A glutamate juts from a strand of the target, an HTH LytTR-type domain-containing protein from Oenococcus oeni, at a site that also takes in nearby loops and a helix. The binder is an antibody Fv. Every structure and binding outcome here is predicted, and none is measured.

Target: MKISFLSNNRLSENEVIVQVTAHDYSDNVNQLIAYIEEYKHFDQIISINVGNAIKFINQDSLVAIEVYGDELRFFSEKTAYTTRGRLYKTLEKLDRRFVQIARGTVININYLQSLEAGFSGNMTAIMKNDRKINVSRRYLINLKERLGL

Starting design: VH: EVQLLESGGGVVQPGGSLRLSCAASGFTFSTHTMNWVRQAPGRGLEWVSAIDVLDGPTYYADSVKGRFTISRDNSKNTLYLQMNSLRAEDTAVYYCAKLFSLVVQPGKIKPDVYWGQGTLVTVSS VL: DIVMTQSPLSLPVTPGEPASISCRSSQSVDLSNVFILLDWYLQKPGQSPQLLIYLGSKRASGVPDRFSGSGSGTDFTLKISRVEAEDVGVYYCMQLLQYPYTFGQGTRLEIK

The predicted pose of the binder on its target:
């Protein structure tokens, strides 16, 4: 097993990526992944599949998750990651800071700056990186409940 | 500290024009919907116009549509109202306002609602 | 346009007594039965309007707990449990469901 450190200043200061690359997903790879997931310093970690690799991403660094066809795009403050998957299954892995606000969009409420009203009662979520995301009416209740409104 | 400072009011004859300005500070101007609201002397409040976040669309009350134009310069943190074809019934104090915004803070949500002090427009012969 | 109708338009009150202001909208101001998009404002003499109540019932920062908002759909009430001299001014309800945003006519609260 080869281990290397790669400095990447495009990551947030507390963001760590661990990449496990192997010929196949074996019992030994599964045990290694389980050991990494049990590491207490990364209690907020989720895993995603990127090609033949598994990436571990800290939930604290995620701003939003969006659907693009049959793929999910995970946005951090500086970078994005793409994997195949279903949004609802991904949301089940995430803690309470993540809320679905549209059919294909989940946000981290810790990166929510404000809610703005628009034409005909539409709401817009303004993220701390000044990104504008429309809140679908079907998903307003999720946002209300998560914000304690 | 959030501040909204209106200027450009004055006395003008019917059919004349004025341009109102509102200098904004203490918040990220470009990410908020901005409004003009007016109040005729001794009368209630009347919403006049809004401009959406960033470079979003504009909206007008029927009483001013076609005569007034709202705009914003996000690089100068300034809201404008160009008022043309002024009528006596346009006489009012004009307020710059940030009306509906809910700001997210740790453990709580707060309304982020601010009004300027207003600028008087008088339309008389 | 959503018409907002306030009652009463004039409200003389003895200090220490309660006050109640009604606001009725011509149509529901509930966004998808999730958010009540109704605000209450106080405009004190010579001042700009100041927010008292938002989302139908929530007190704005610094607003005393003697102020309360209630209601849903088309019928809303602002209550002041014990009126104080500083409460003098004109009270407006406002809907924010859709443009044009519209205000009630105002209720002038005065001390007897």
């Amino acid at each position: 097993m080869k281990i290397s450190f790669l400095s990447n200043n495009r990551l947030s200061e507390n963001e760590v990526i661990v990449q496990v690359t192997a010929h196949d997903y074996s019992d030994n790879v599964n045990q290694l992944i389980a050991y990494i997931e049990e590491y207490k310093h990364f209690d907020q970690i989720i895993s995603i599949n990127v090609g033949n690799a598994i990436k571990f991403i800290n939930q604290d660094s995620l701003v939003a998750i969006e659907v693009y066809g049959d793929e999910l795009r995970f946005f951090s403050e500086k970078t994005a990651y793409t994997t195949r998957g279903r949004l609802y299954k991904t949301l089940e892995k995430l803690d309470r800071r993540f809320v679905q606000i549209a059919r294909g969009t989940v946000i981290n409420i810790n990166y929510l700056q404000s809610l703005e009203a628009g034409f005909s009662g539409n709401m817009t979520a303004i993220m701390k990186n000044d990104r504008k995301i429309n809140v679908s009416r079907r998903y307003l209740i999720n946002l209300k409940e998560r914000l304690g409104l | 500290e959030v501040q909204l400072l209106e200027s450009g009011g004055g006395v003008v004859q019917p059919g004349g024009s004025l341009r109102l300005s509102c200098a904004a500070s203490g918040f990220t101007f470009s990410t908020h919907t901005m409004n003009w609201v007016r109040q005729a002397p001794g009368r209630g409040l009347e919403w006049v116009s809004a401009i959406d976040v960033l470079d979003g669309p504009t909206y007008y009350a029927d009483s001013v549509k076609g005569r007034f134009t709202i705009s914003r310069d996000n690089s100068k943190n300034t809201l404008y109202l160009q008022m043309n074809s002024l009528r006596a019934e346009d006489t009012a104090v004009y307020y710059c306002a940030k009306l509906f915004s809910l700001v997210v803070q740790p453990g709580k949500i707060k309304p982020d609602v601010y009004w300027g002090q207003g600028t008087l427009v008088t339309v008389s012969s | 346009d959503i018409v907002m109708t306030q009652s009463p338009l004039s409200l003389p009150v003895t200090p220490g007594e309660p006050a109640s202001i009604s606001c009725r909208s011509s149509q529901s101001v509930d966004l998808s039965n999730v958010f009540i998009l109704l605000d209450w404002y106080l405009q004190k003499p010579g001042q700009s309007p100041q927010l008292l109540i938002y989302l139908g019932s929530k007190r704005a920062s610094g607003v005393p707990d003697r102020f309360s908002g209630s209601g849903s759909g088309t019928d809303f009430t602002l209550k002041i449990s014990r009126v104080e001299a500083e409460d003098v001014g004109v009270y407006y309800c406002m809907q924010l469901l859709q443009y044009p945003y519209t205000f009630g006519q105002g209720t002038r609260l005065e001390i007897k």

Numbering runs sequentially along each chain, not by an antibody scheme. Binder residues are marked heavy or light, and unmarked residues are the target's. Each candidate is compared with the template, the best design so far.

## Candidate 1

Problem: What follows from changing heavy His32 to Lys in CDR-H1 and heavy Asp112 to Ser in CDR-H3?

Solution: The candidate ranks better and becomes the template. Heavy Lys32 still lies against the target's Glu116 but hydrogen-bonds to Gln113 instead. Heavy position 112 has no stable contact either way, though removing an acid may suit Glu116.

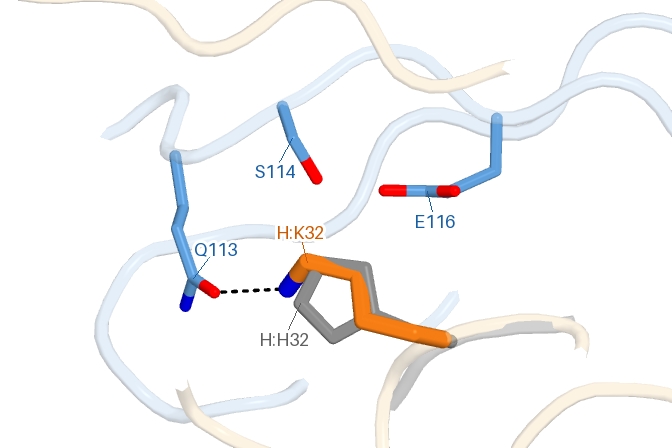
Heavy His32 to Lys near Gln113 and Glu116, with the old side chain gray, the new orange and target residues blue. The close-ups each come from a single predicted structure, whose polar contacts are dashed; the discussion ignores those that don't recur across predictions.

## Candidate 2

Problem: How do light Ser32 to Leu and light Val34 to Phe fare in CDR-L1?

Solution: Predicted affinity is about unchanged, so the template stays. Light Leu32 settles against Leu140, and light Phe34 reaches Leu149 but loses a backbone hydrogen bond to Lys144. Gains and losses may cancel.

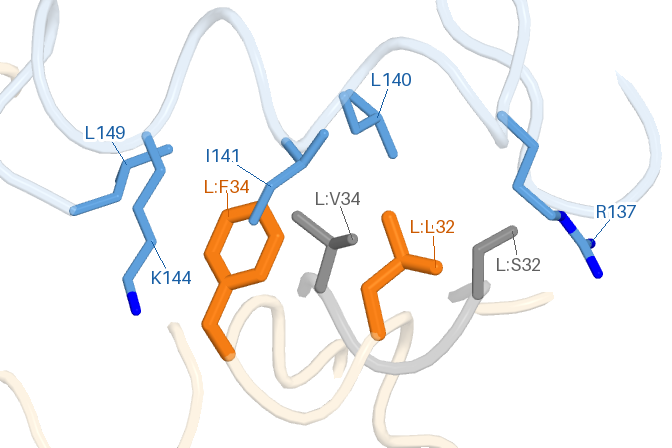
Light Ser32 to Leu and Val34 to Phe near Leu140 and Lys144.

## Candidate 3

Problem: What about heavy Val104 to Ile, in CDR-H3, with light Ser32 to Ala?

Solution: The ranking holds level, and neither is kept. Heavy Ile104 retains the backbone bond to Gln113 and adds contact with Ser114. Light Ala32, like the serine, only grazes the helix.

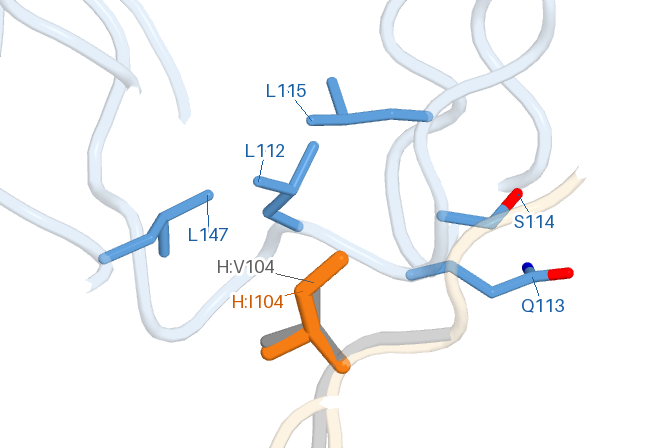
Heavy Val104 to Ile near Leu112, Gln113 and Ser114.

## Candidate 4

Problem: Combine heavy Tyr59 to Ala, Ser101 to Ala and Leu102 to Phe with light Ser32 to Thr. What results?

Solution: It ranks worse. In CDR-H3, heavy Ala101 gives up the serine's hydrogen bond to Glu116, and elsewhere light Leu97 loses its backbone bond to Gly121. New contacts, including heavy Phe102 against Leu115 and Met123, apparently fail to compensate.

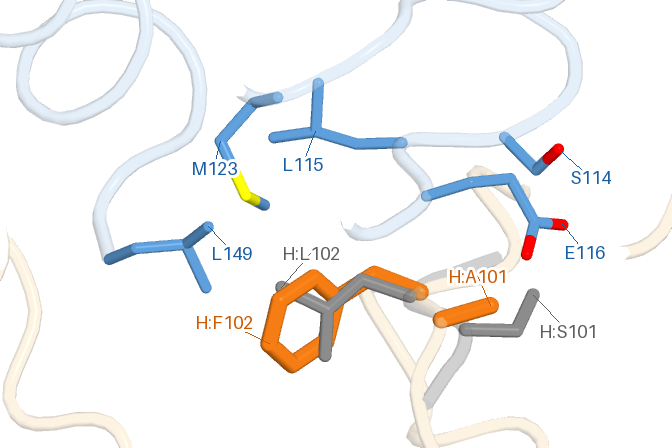
Heavy Ser101 to Ala and Leu102 to Phe near Leu115 and Glu116.

## Candidate 5

Problem: Does predicted affinity move with light Val34 to Ala and, in CDR-L3, light Tyr99 to Arg?

Solution: Hardly, and the template stands. Light Ala34 keeps the backbone bond to Lys144, while light Arg99 largely lets go of Phe119, suggesting that the tyrosine's packing there is dispensable.

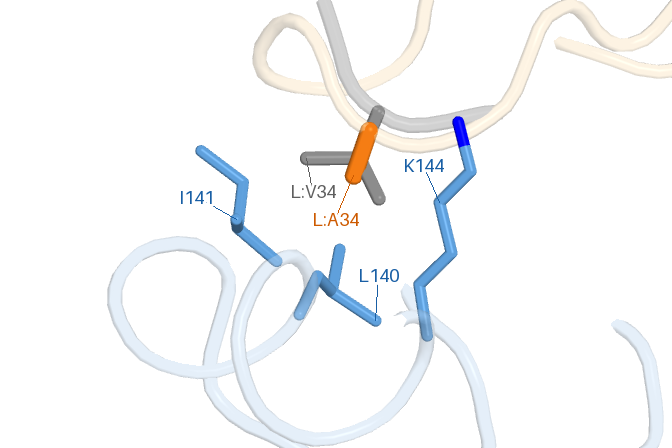
Light Val34 to Ala near Leu140, Ile141 and Lys144.

## Candidate 6

Problem: What happens with heavy Ser101 to Tyr and heavy Leu102 to Met?

Solution: The candidate ranks far worse. The original residues hydrogen-bond to Glu116 and the Leu115 backbone. Tyrosine may crowd that strand, but the modelled complex is too uncertain to show a cause.

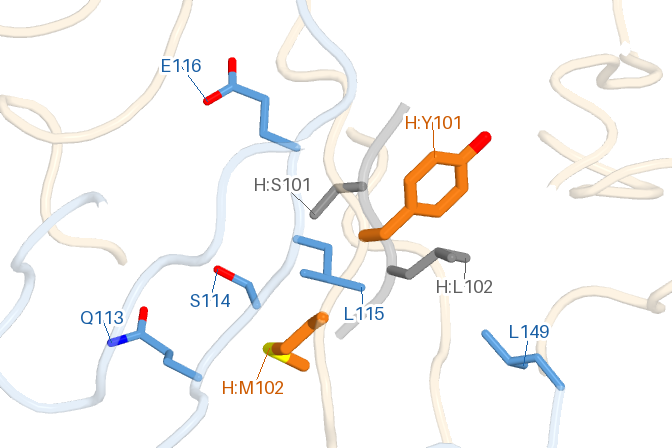
Heavy Ser101 to Tyr and Leu102 to Met near Leu115 and Glu116.

## Candidate 7

Problem: Take heavy Val53 to Phe and Leu54 to Val in CDR-H2, with heavy Ser101 to Gly and Ile109 to Val in CDR-H3. What is the effect?

Solution: Predicted affinity increases, and all four enter the template. Where valine touches only Lys132, heavy Phe53 also covers Glu116, Thr124 and Ile126. Heavy Gly101 loses the hydrogen bond to Glu116, but heavy Lys98 gains a salt bridge to it. A broad ring plausibly suits this strand surface, though no substitution is tested alone.

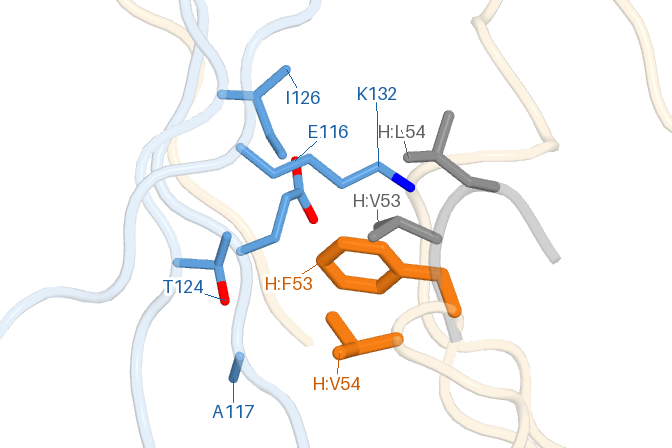
Heavy Val53 to Phe and Leu54 to Val near Thr124, Ile126 and Lys132.

## Candidate 8

Problem: How does heavy Ser112 to Glu with light Phe35 to Tyr, in CDR-L1, compare?

Solution: Predicted affinity decreases sharply. Heavy Glu112 brings negative charge close to Glu116. Light Tyr35 hydrogen-bonds to the helix backbone but loses the phenylalanine's contact with Leu149. Repulsion, the cost of burying a hydroxyl, or both could be responsible.

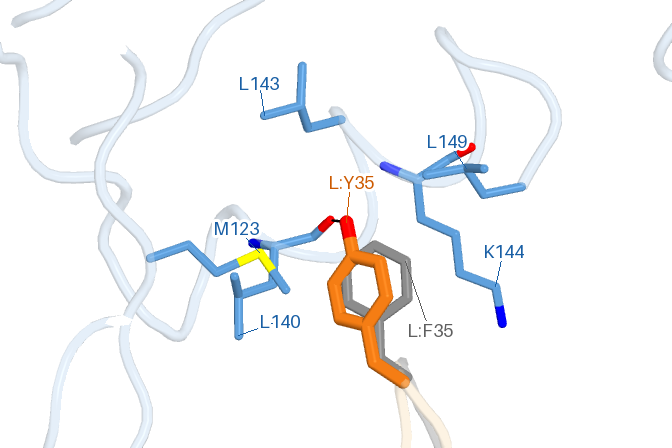
Light Phe35 to Tyr near Leu140, Lys144 and Leu149.

## Candidate 9

Problem: Where does a candidate with heavy Asp52 to Glu and heavy Gly101 to Asp rank?

Solution: It ranks worse. In CDR-H2, the longer heavy Glu52 loses a hydrogen bond to the Phe119 backbone. Heavy Asp101 bonds to Ser114 but probably repels Glu116, whose salt bridge with heavy Lys98 disappears.

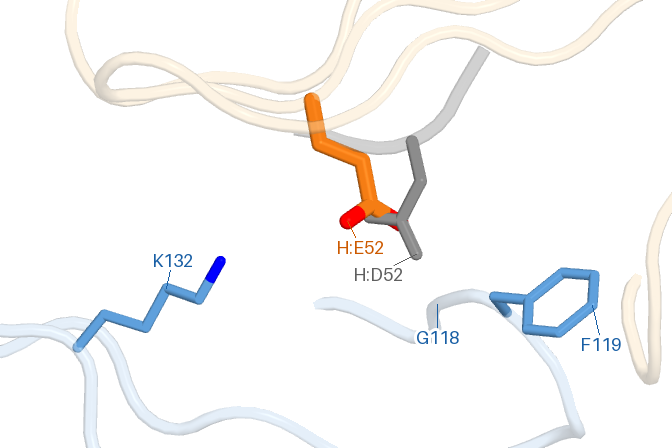
Heavy Asp52 to Glu near Gly118, Phe119 and Lys132.

## Candidate 10

Problem: Join heavy Val104 to Ala and Ser112 to Asn with light Leu31 to Phe and Phe35 to Tyr. What follows?

Solution: The design ranks far worse. Heavy Ala104 no longer reaches Leu147, light Phe31 trades Arg137 for Gly121, and light Tyr35 again loses Leu149. Lost hydrophobic packing may outweigh the new hydrogen bond from heavy Asn112 to Glu116.

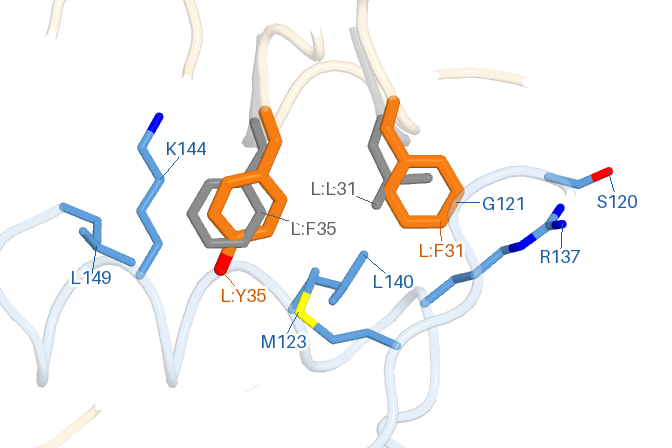
Light Leu31 to Phe and Phe35 to Tyr near Arg137 and Leu149.

## Candidate 11

Problem: What do heavy Lys98 to Arg and heavy Gly101 to Asp do together?

Solution: Predicted affinity decreases. Heavy Arg98 keeps the positive charge but not the salt bridge, and heavy Asp101 again sits near Glu116. The parallel with candidate 9 points to the acid without isolating it.

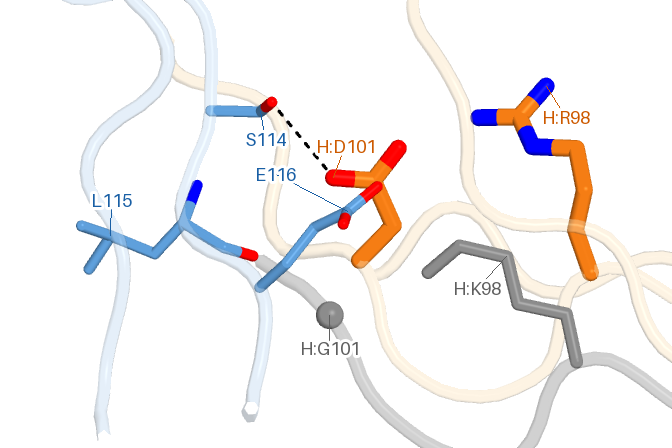
Heavy Lys98 to Arg and Gly101 to Asp near Ser114 and Glu116.

## Candidate 12

Problem: How do heavy Phe100 to Leu and heavy Gly101 to Gln fare?

Solution: They rank about even with the template, which remains. Heavy Leu100 loses the ring's packing against Glu116, Ala117 and Met123. The binder shifts, however, and new bonds, including heavy Gln101 to Ser114, may make up the difference.

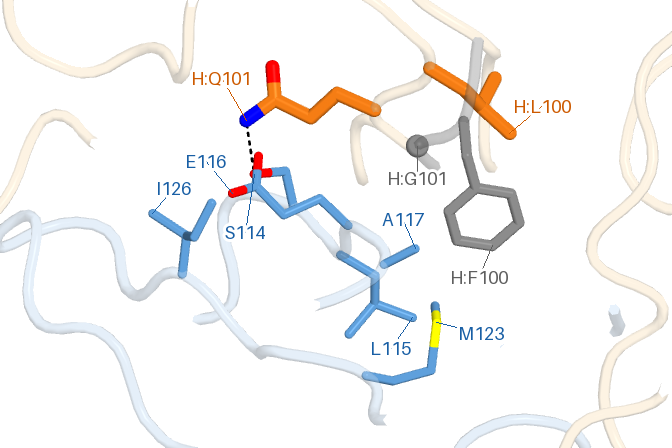
Heavy Phe100 to Leu and Gly101 to Gln near Ser114 and Glu116.

## Candidate 13

Problem: What comes of light Leu31 to Tyr and light Phe35 to Glu?

Solution: There is a large decrease in predicted affinity. Light Glu35 forms a salt bridge with Lys144 but leaves Met123 and Leu149. Although light Tyr31 picks up Met123, a charge seems a poor replacement for the ring in this hydrophobic patch.

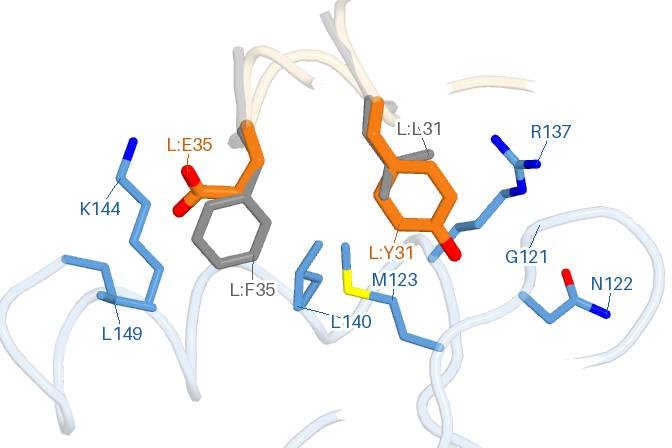
Light Leu31 to Tyr and Phe35 to Glu near Met123 and Lys144.

## Candidate 14

Problem: On the present template, what do heavy Val104 to Ile and light Ser32 to Ala do?

Solution: The ranking again stays level, and neither is adopted. Heavy Ile104 meets the same partners as valine, and light Ala32 remains at the fringe.

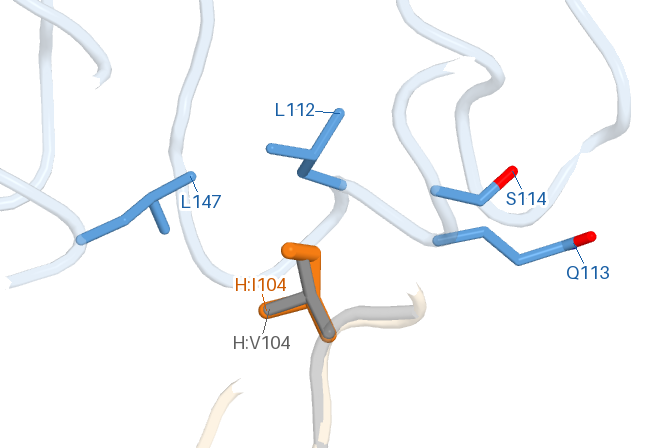
Heavy Val104 to Ile near Leu112, Gln113 and Leu147.

## Candidate 15

Problem: What results from heavy Pro57 to Thr in CDR-H2 and light Leu37 to Met in CDR-L1?

Solution: The pair ranks better and is carried forward. Neither old residue holds a stable contact. Light Met37, longer and more flexible, reaches Met123, while heavy Thr57 only brushes Phe119, so the methionine seems the likelier contributor.

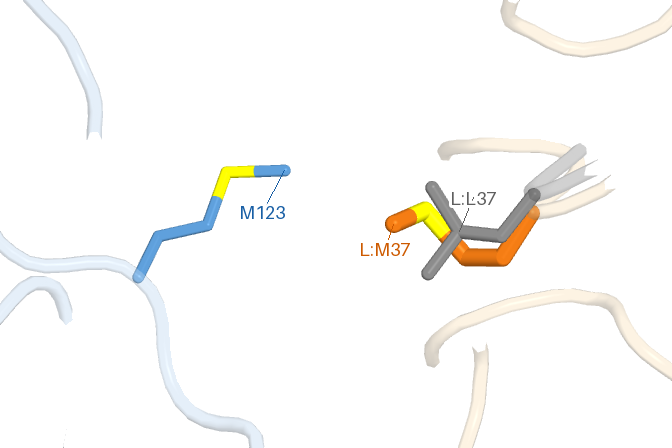
Light Leu37 to Met near Met123.

## Candidate 16

Problem: Change heavy Thr33 to Asn, Phe53 to Ile, Phe100 to Tyr and Leu102 to Pro. How does it rank?

Solution: It ranks far worse. All four original residues touch the target's strands, and no reliable binding mode emerges without them. Proline lacks an amide hydrogen and could break the backbone pairing with Leu115, but the cause is unresolved.

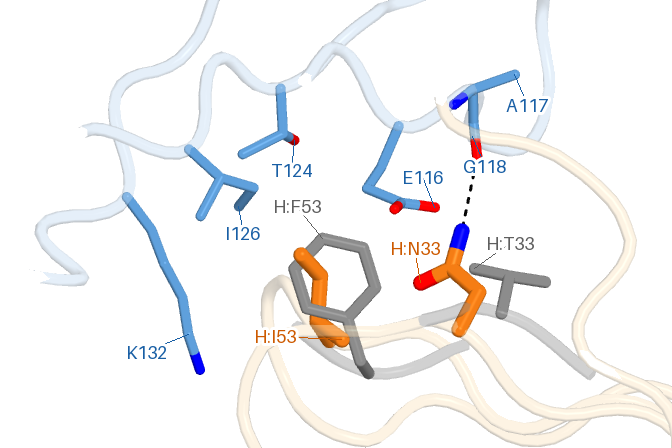
Heavy Thr33 to Asn and Phe53 to Ile near Ala117 and Ile126.

## Candidate 17

Problem: What is the effect of heavy Val54 to Phe with light Met37 to Leu?

Solution: Predicted affinity decreases. Heavy Phe54 keeps Gly118 and adds Thr124, while light Leu37 nearly loses Met123. This fits a useful role for the methionine, though the added ring could carry its own cost.

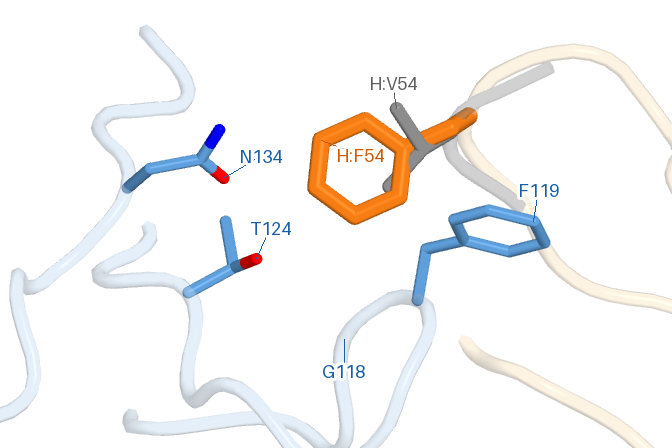
Heavy Val54 to Phe near Gly118 and Thr124.

## What the target wants

Candidate 15, which includes the substitutions of candidates 1 and 7, is the best overall and ranks far better than the start.

Final design: VH: EVQLLESGGGVVQPGGSLRLSCAASGFTFSTKTMNWVRQAPGRGLEWVSAIDFVDGTTYYADSVKGRFTISRDNSKNTLYLQMNSLRAEDTAVYYCAKLFGLVVQPGKVKPSVYWGQGTLVTVSS VL: DIVMTQSPLSLPVTPGEPASISCRSSQSVDLSNVFIMLDWYLQKPGQSPQLLIYLGSKRASGVPDRFSGSGSGTDFTLKISRVEAEDVGVYYCMQLLQYPYTFGQGTRLEIK

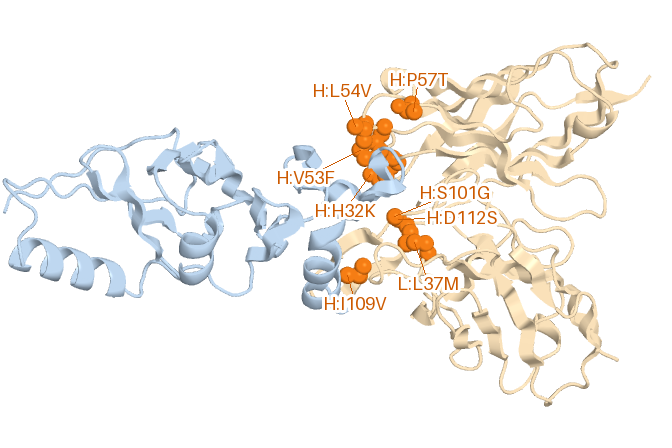
The final complex, with the target pale blue, the binder pale orange and side chains that differ from the start as orange spheres.

The predictions favor positive charge around Glu116, supplied by salt bridges from heavy Lys32 and Lys98. Alongside, heavy Leu102 and Val104 pair their backbones with Leu115 and Gln113, and isoleucine serves equally at heavy position 104.

They also favor hydrophobic cover: heavy Phe53 across Thr124 and Ile126, light Phe35 between Met123 and Leu149, and light Met37 against Met123. Light positions 32, 34 and 99 appear more tolerant.

Designs rank worse with acids at heavy 101 or 112, tyrosine or glutamate at light 35, tyrosine at heavy 101, or proline at heavy 102. Since every candidate changes several residues, each of these preferences remains an inference.